# A nanobody on the helices and loops of a DUF4242 protein

The binder covers a patch of helices and loops on a DUF4242 domain-containing protein from Pseudomonadota, a surface that mixes nonpolar and charged side chains. All structures and binding outcomes here come from computation rather than experiment.

Target: MKTAFHPLRTLAVAALCALTLSGTALARDIGDTTSTNHRYVIQRSFPKGALDGLDAATKAKVNQTNARFGVKWLMSFANGDKTKTFCVYEGPTEAAIREAAKANHLPVDSITEVPVTLDAH

Starting nanobody: QVQLVETGGGLVQAGGSLRLSCAASGSTFSSYYMGWFRQAPGKEREFVATISRSGGRTYYADSVKGRFTISRDNGKNMVYLQMHSLKPEDTAIYYCAAALSALFMFIGNPDYWGQGTQVTVSS

Structure prediction before any mutation:
């Protein structure tokens, strides 16, 4: 920890960096995410029908396999006929994400690290 | 455990027809999606068709749509692949497969595989 990050005068600057970001909360969130896992979006292509009947048992098997690599499936978004998915994952590295997908035999079109969250507010 | 045995393979002329059968033994046949894959020499195994647990939904690879029909008889624990208008490129070893969900069938990760039956289409 750096005690010399210039708190004396910069606290006057704190008005600018204060930022509703609630600097401490934002900083804690950023710091915490760098210590364990990173967030990724995986794009996948499936034949029409492949995701019909995606039930709890199937999801549990995918989650169990992912866990062997420290990988977590958070959620997915799909187009209307479920032939393209955008899957949000956490994992220690892109390599771990790829190995988990390989072990599940799931297709991967691309993997993009997405560490920054943006919302409507 | 489920065991799958394919029959009905053989040599057929281009434009001809052939019906493959898959006999399933063991528990809970009706709990599985059933399907067919094929592997041509020097190629990877590829999805051909799958049928839902009840038989109410069927899915086909684009290369076989309109020519192949998958069906099942849950009373006899049988799955069939009726093949029409056969082409030389349909030549392959055909495998019966069983999976708990459509997803695992489509991605080539079924729970059980048969030993395969050879289909050869001559010109």
């Amino acid at each position: 920890m750096k005690t010399a990050f210039h708190p004396l005068r910069t606290l006057a600057v704190a008005a600018l960096c204060a930022l509703t970001l609630s600097g401490t909360a934002l900083a804690r969130d950023i710091g915490d995410t760098t210590s364990t896992n990173h967030r990724y979006v995986i794009q996948r292509s499936f034949p029409k029908g492949a995701l019909d009947g995606l039930d709890a048992a199937t999801k549990a098997k995918v989650n169990q396999t992912n866990a062997r690599f420290g990988v977590k499936w958070l959620m997915s978004f799909a187009n209307g006929d479920k032939t393209k998915t955008f899957c949000v994952y956490e994992g220690p590295t892109e390599a771990a994400i790829r190995e988990a997908a390989k072990a599940n035999h799931l297709p991967v079109d691309s993997i993009t690290e997405v560490p920054v969250t943006l919302d409507a507010h | 455990q489920v065991q799958l045995v394919e029959t009905g393979g053989g040599l057929v002329q281009a434009g001809g027809s052939l019906r493959l059968s898959c006999a399933a033994s063991g528990s809970t046949f009706s709990s599985y999606y059933m399907g067919w894959f094929r592997q041509a020499p020097g190629k990877e195994r590829e999805f051909v068709a799958t049928i839902s647990r009840s038989g109410g939904r069927t899915y086909y690879a684009d290369s076989v749509k309109g020519r192949f029909t998958i069906s099942r008889d849950n009373g006899k624990n049988m799955v069939y692949l009726q093949m029409h208008s056969l082409k030389p490129e349909d030549t392959a070893i055909y495998y019966c497969a069983a999976a708990l969900s459509a997803l695992f069938m489509f991605i080539g990760n079924p729970d059980y595989w048969g030993q395969g039956t050879q289909v050869t289409v001559s010109s």

Numbering runs sequentially along each chain, not by an antibody scheme. Each step mutates the parent, the best design so far.

## CDR3 along the target's loops

Problem 1. Is p.Ala102Gln a gain-of-affinity substitution?

Solution. No, predicted affinity falls sharply. Ala102 in CDR3 grazes the target's Gly49, Ala50 and Asp52, and the variant has no reliable pose. Glutamine may be too large for this space.

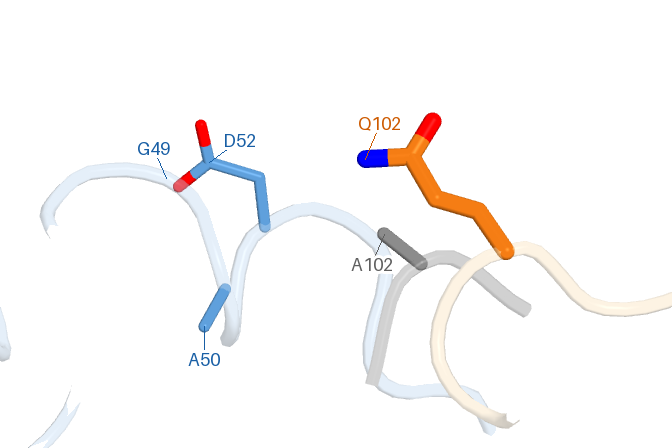
Position 102 with p.Ala102Gln near target Gly49, Ala50 and Asp52, showing the old side chain in gray, the new in orange and the target in blue. Dashes in these pictures mark polar contacts in a single prediction; a bond that most other predictions lack is treated as absent in the text.

Problem 2. What would you expect p.Phe106Tyr to do to binding strength, if anything?

Solution. Weaken it, the prediction says. Phe106 rests against target Pro47, Gly49 and Ala50, whereas the tyrosine variant cannot be placed confidently. An added hydroxyl may suit this nonpolar patch poorly.

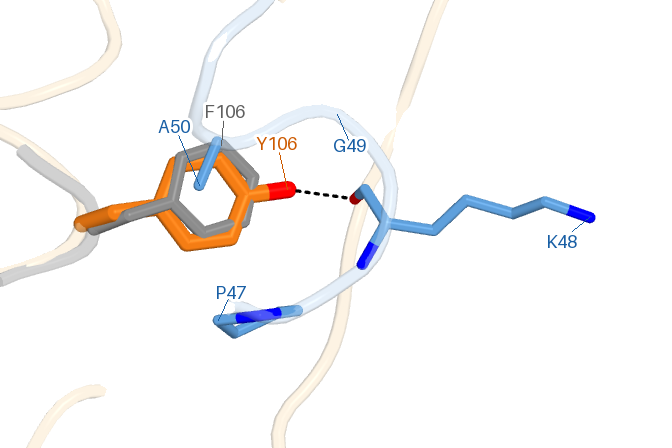
The p.Phe106Tyr mutation beside target Pro47, Lys48, Gly49 and Ala50.

Problem 3. Suppose p.Gly108Asn/p.Asn109Lys were present. Would the nanobody become a poorer binder?

Solution. Yes, a far poorer one in the model. In the parent, Gly108 brushes target His105 and Asn109 lies against it; the variant's pose is uncertain. Lost glycine flexibility or the new charge could be responsible.

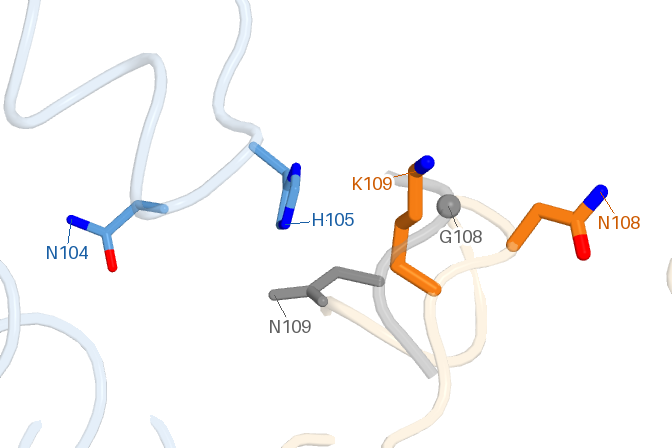
The p.Gly108Asn/p.Asn109Lys pair near target Asn104 and His105.

## CDR2 and the flanks of the site

Problem 4. Does p.Arg57Lys/p.Tyr59Val gain affinity?

Solution. No, computed affinity drops. In CDR2, Arg57 forms a salt bridge with target Asp52, while Tyr59 hydrogen-bonds to Asp52 and covers Gly49. No dependable pose emerges for the variant. Lysine keeps the charge and valine lacks the hydroxyl, but their effects cannot be separated.

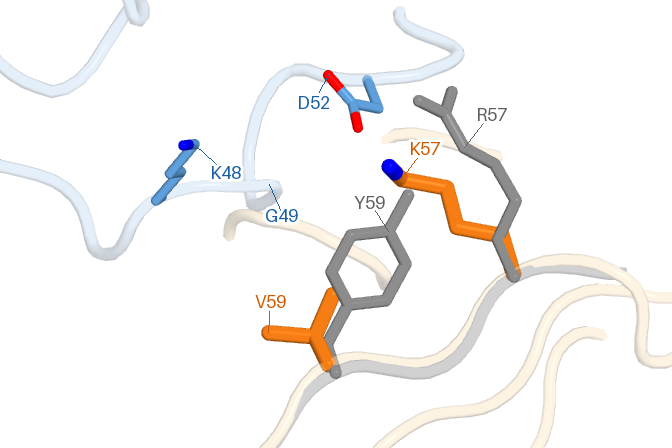
The p.Arg57Lys/p.Tyr59Val variant laid onto the parent's pose, by target Lys48, Gly49 and Asp52.

Problem 5. How would you expect p.Arg53Lys/p.Asn109Gln to affect binding?

Solution. It is predicted to strengthen it. Lys53 in CDR2 only skims target Asp55, where arginine makes a salt bridge. Gln109 keeps the packing on target His105 and adds a hydrogen bond, perhaps through its longer reach, though neither mutation is isolated. Both pass into the new parent.

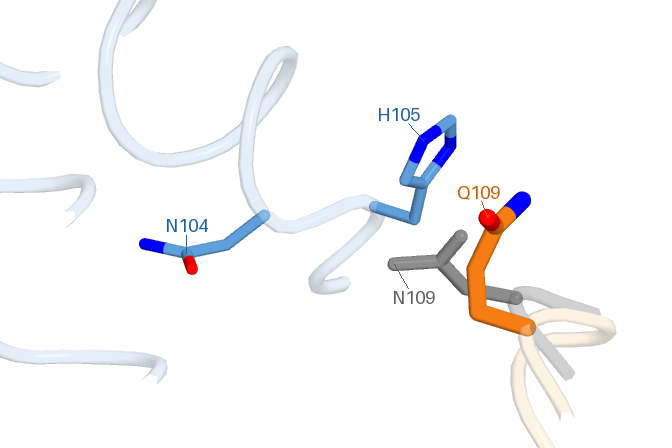
The p.Asn109Gln mutation beside target Asn104 and His105.

Problem 6. With p.Arg57Ser/p.Phe106Tyr, would this be a poorer binder?

Solution. Yes, a poorer one by prediction. Ser57 gives up the salt bridge to target Asp52. Tyr106 retains the ring's packing and hydrogen-bonds to the backbone of target Lys48, yet it is also unfavorable alone in step 2, so both mutations may contribute.

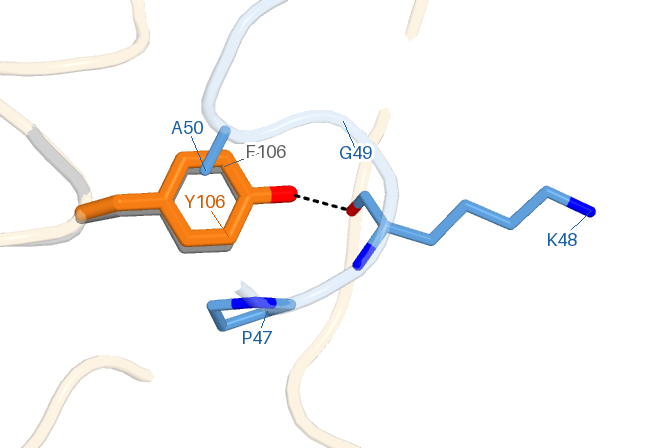
The p.Phe106Tyr mutation with target Pro47, Lys48, Gly49 and Ala50.

Problem 7. Does p.Tyr33Ile/p.Phe106Ile raise affinity?

Solution. No, modelled affinity declines. Position 33 in CDR1 loses a faint contact with target Asp52. Ile106 reaches target Pro47 and Ala50 but misses Gly49, and the binder's Leu103 loses its backbone hydrogen bond to Ala50. A branched side chain may cover this surface less well than a flat ring.

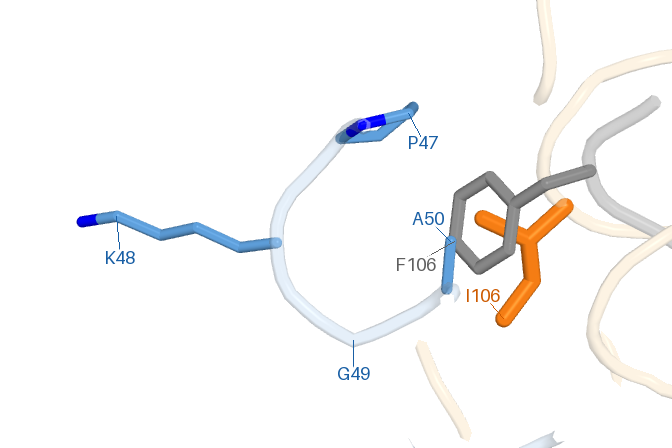
The p.Phe106Ile mutation against target Pro47, Lys48, Gly49 and Ala50.

## Around target Phe46, Lys61 and His105

Problem 8. What should p.Ile107Met/p.Gln109Tyr/p.Asp111Glu do to binding?

Solution. Strengthen it greatly, according to the model. Ile107 contacts target His105, whereas Met107 settles against target Phe46, Pro47 and Pro107. Tyr109 packs on His105 without glutamine's hydrogen bond, and Glu111 preserves the salt bridge to target Lys61. Flexible methionine reaching a nonpolar cluster is a plausible cause, though untested alone. All three are carried forward.

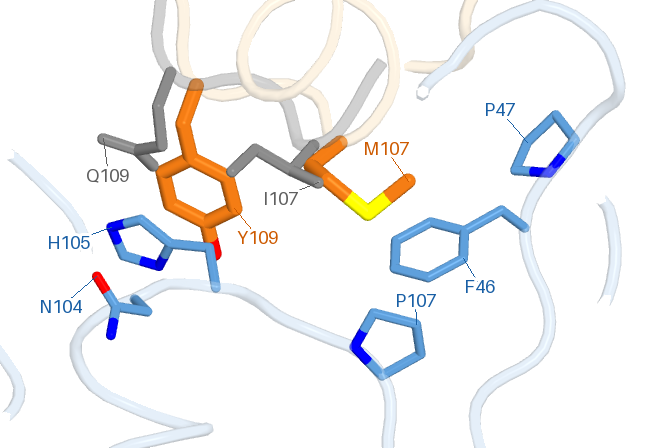
The p.Ile107Met/p.Gln109Tyr mutations among target Phe46, Pro47, Asn104, His105 and Pro107.

Problem 9. Suppose the parent carried p.Lys53Glu/p.Ser101Gly/p.Tyr109Met. Would it bind more poorly?

Solution. Yes, predicted binding is much poorer. Glu53 gains a salt bridge with target Lys61, but Gly101 lacks the hydroxyl that hydrogen-bonds to target Thr58, and Met109 comes away from target His105. These losses apparently outweigh the new charge pair.

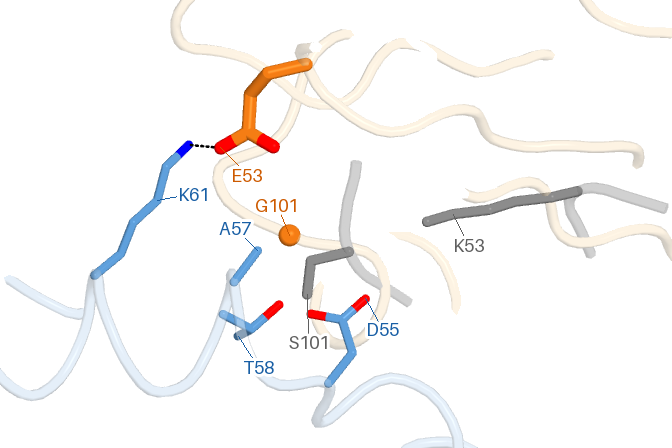
The p.Lys53Glu/p.Ser101Gly mutations near target Asp55, Ala57, Thr58 and Lys61.

Problem 10. Is p.Tyr109Asn a gain-of-affinity substitution?

Solution. No, predicted affinity is about unchanged, and the parent keeps Tyr109. Asparagine also lies against target His105, suggesting that this contact does not require an aromatic ring.

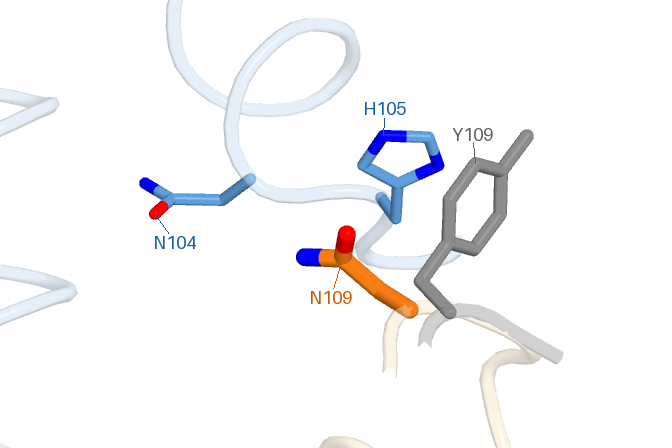
The p.Tyr109Asn mutation next to target Asn104 and His105.

Problem 11. What effect would you expect from p.Leu103Gln/p.Phe106Glu/p.Glu111Lys?

Solution. A large computed weakening, with no trustworthy pose. The parent's Leu103 nestles against target Phe46, Thr58 and Leu106, and its Phe106 covers Pro47, Gly49 and Ala50. Both become polar, while position 111 takes the same charge as target Lys61. Any of these could be costly.

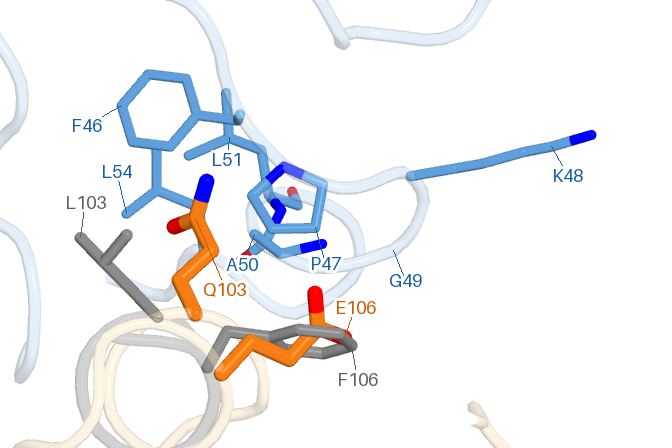
The p.Leu103Gln/p.Phe106Glu mutations laid onto the parent's pose, by target Phe46, Pro47, Lys48, Gly49, Ala50, Leu51 and Leu54.

Problem 12. Would p.Glu111His make the nanobody a poorer binder?

Solution. Yes, a much poorer one in the prediction. Glutamate's salt bridge to target Lys61 gives way to a glancing contact. Histidine is mostly neutral, so the loss of negative charge here probably matters.

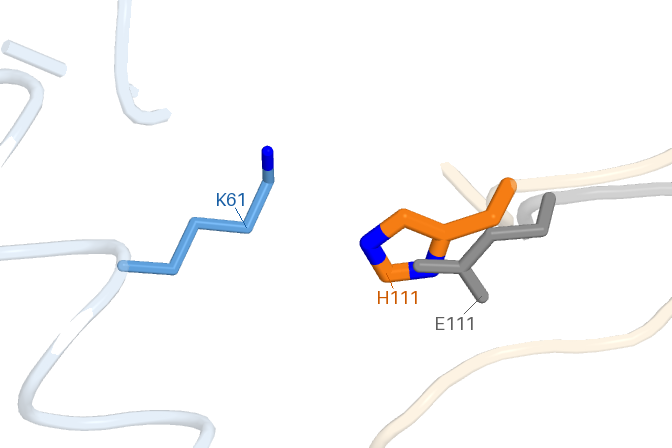
The p.Glu111His mutation facing target Lys61.

Problem 13. Does p.Glu111Asp increase affinity?

Solution. Yes, modelled affinity improves, and Asp111 returns to the parent. The contacts do not explain this: the salt bridge to target Lys61 disappears, with nothing lasting in its place. Taken with step 12, it suggests that negative charge matters more than a fixed bridge.

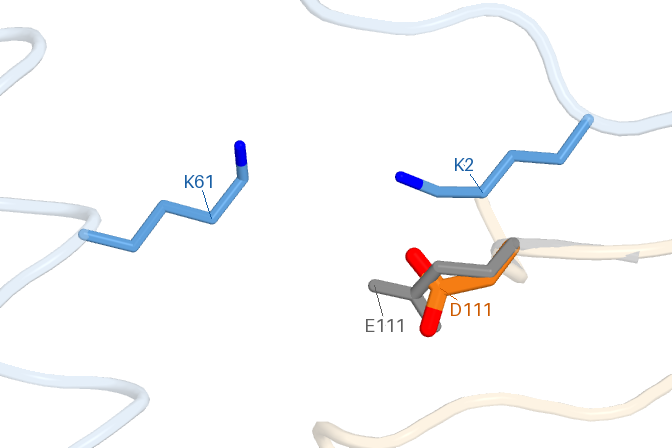
The p.Glu111Asp mutation with target Lys2 and Lys61.

## The Asp52, Ala50 and His105 contacts

Problem 14. What do you expect p.Arg57Ser/p.Tyr109Asn to do to binding?

Solution. Weaken it, by prediction. Arg57 now only grazes target Asp52, and serine loses even that. Asn109 stays on target His105, and the binder's Lys53 gains a salt bridge to target Asp55. Since Asn109 is neutral in step 10, suspicion falls on losing Arg57, although the parents differ.

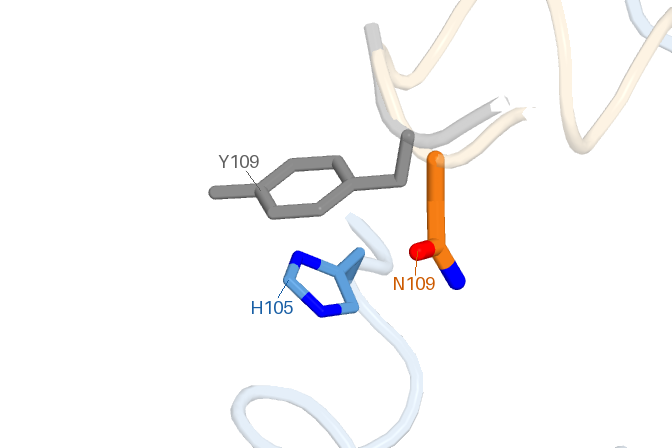
The p.Tyr109Asn mutation beside target His105.

Problem 15. Suppose p.Phe106His/p.Tyr109Gly/p.Tyr112Leu were present. Would binding be poorer?

Solution. Yes, far poorer as modelled. His106 keeps target Ala50 but loses Gly49, and Gly109 has no side chain to lay on target His105. Position 112 makes no lasting target contact either way. Reduced packing at both loops is a likely explanation.

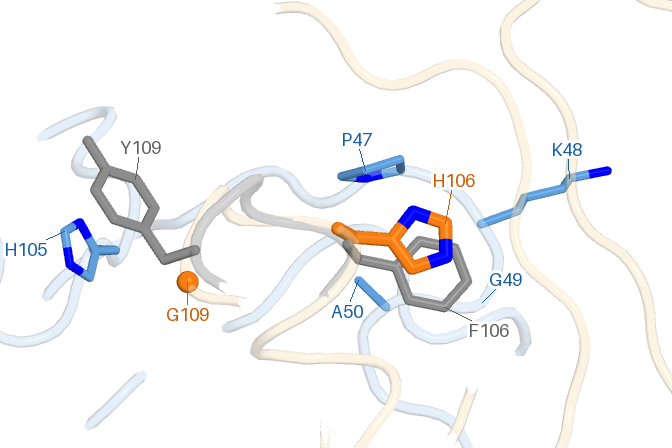
The p.Phe106His/p.Tyr109Gly mutations near target Pro47, Lys48, Gly49, Ala50 and His105.

## The whole interface

The best design comes from step 13 and differs from the start by p.Arg53Lys/p.Ile107Met/p.Asn109Tyr. It is predicted to bind far better, with a confidently modelled interface.

Final nanobody: QVQLVETGGGLVQAGGSLRLSCAASGSTFSSYYMGWFRQAPGKEREFVATISKSGGRTYYADSVKGRFTISRDNGKNMVYLQMHSLKPEDTAIYYCAAALSALFMFMGYPDYWGQGTQVTVSS

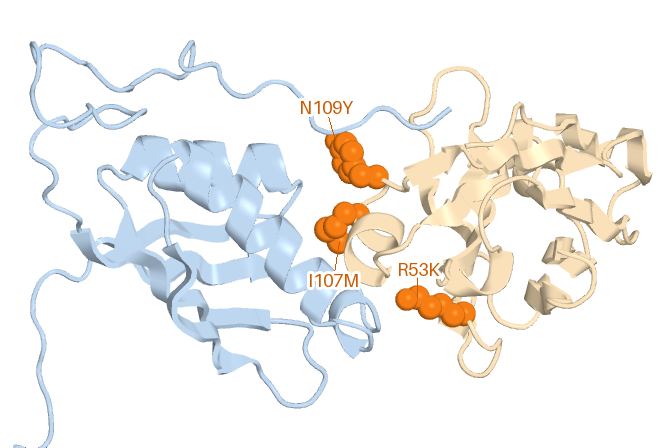
The final complex, with the target pale blue, the binder pale orange and side chains that differ from the start as orange spheres.

The predictions favor a largely nonpolar CDR3: Leu103 against target Phe46, Thr58 and Leu106; Phe104 against Thr58 and Lys61; Phe106 over Gly49 and Ala50; and Met107 against Phe46, Pro47 and Pro107. Around this core, the binder's Ser101 and Tyr59 offer hydroxyls to target Thr58 and Asp52, respectively. Position 109 suits a side chain that lies on target His105, such as tyrosine or asparagine.

The predictions also favor a small residue at 102, an acid at 111, preferably aspartate, and, less certainly, arginine at 57. They argue against glutamine at 102, tyrosine at 106 and histidine at 111. On the weaker evidence of combined mutations, they also disfavor polar replacements at 103 or 106 and glycine at 101 or 109.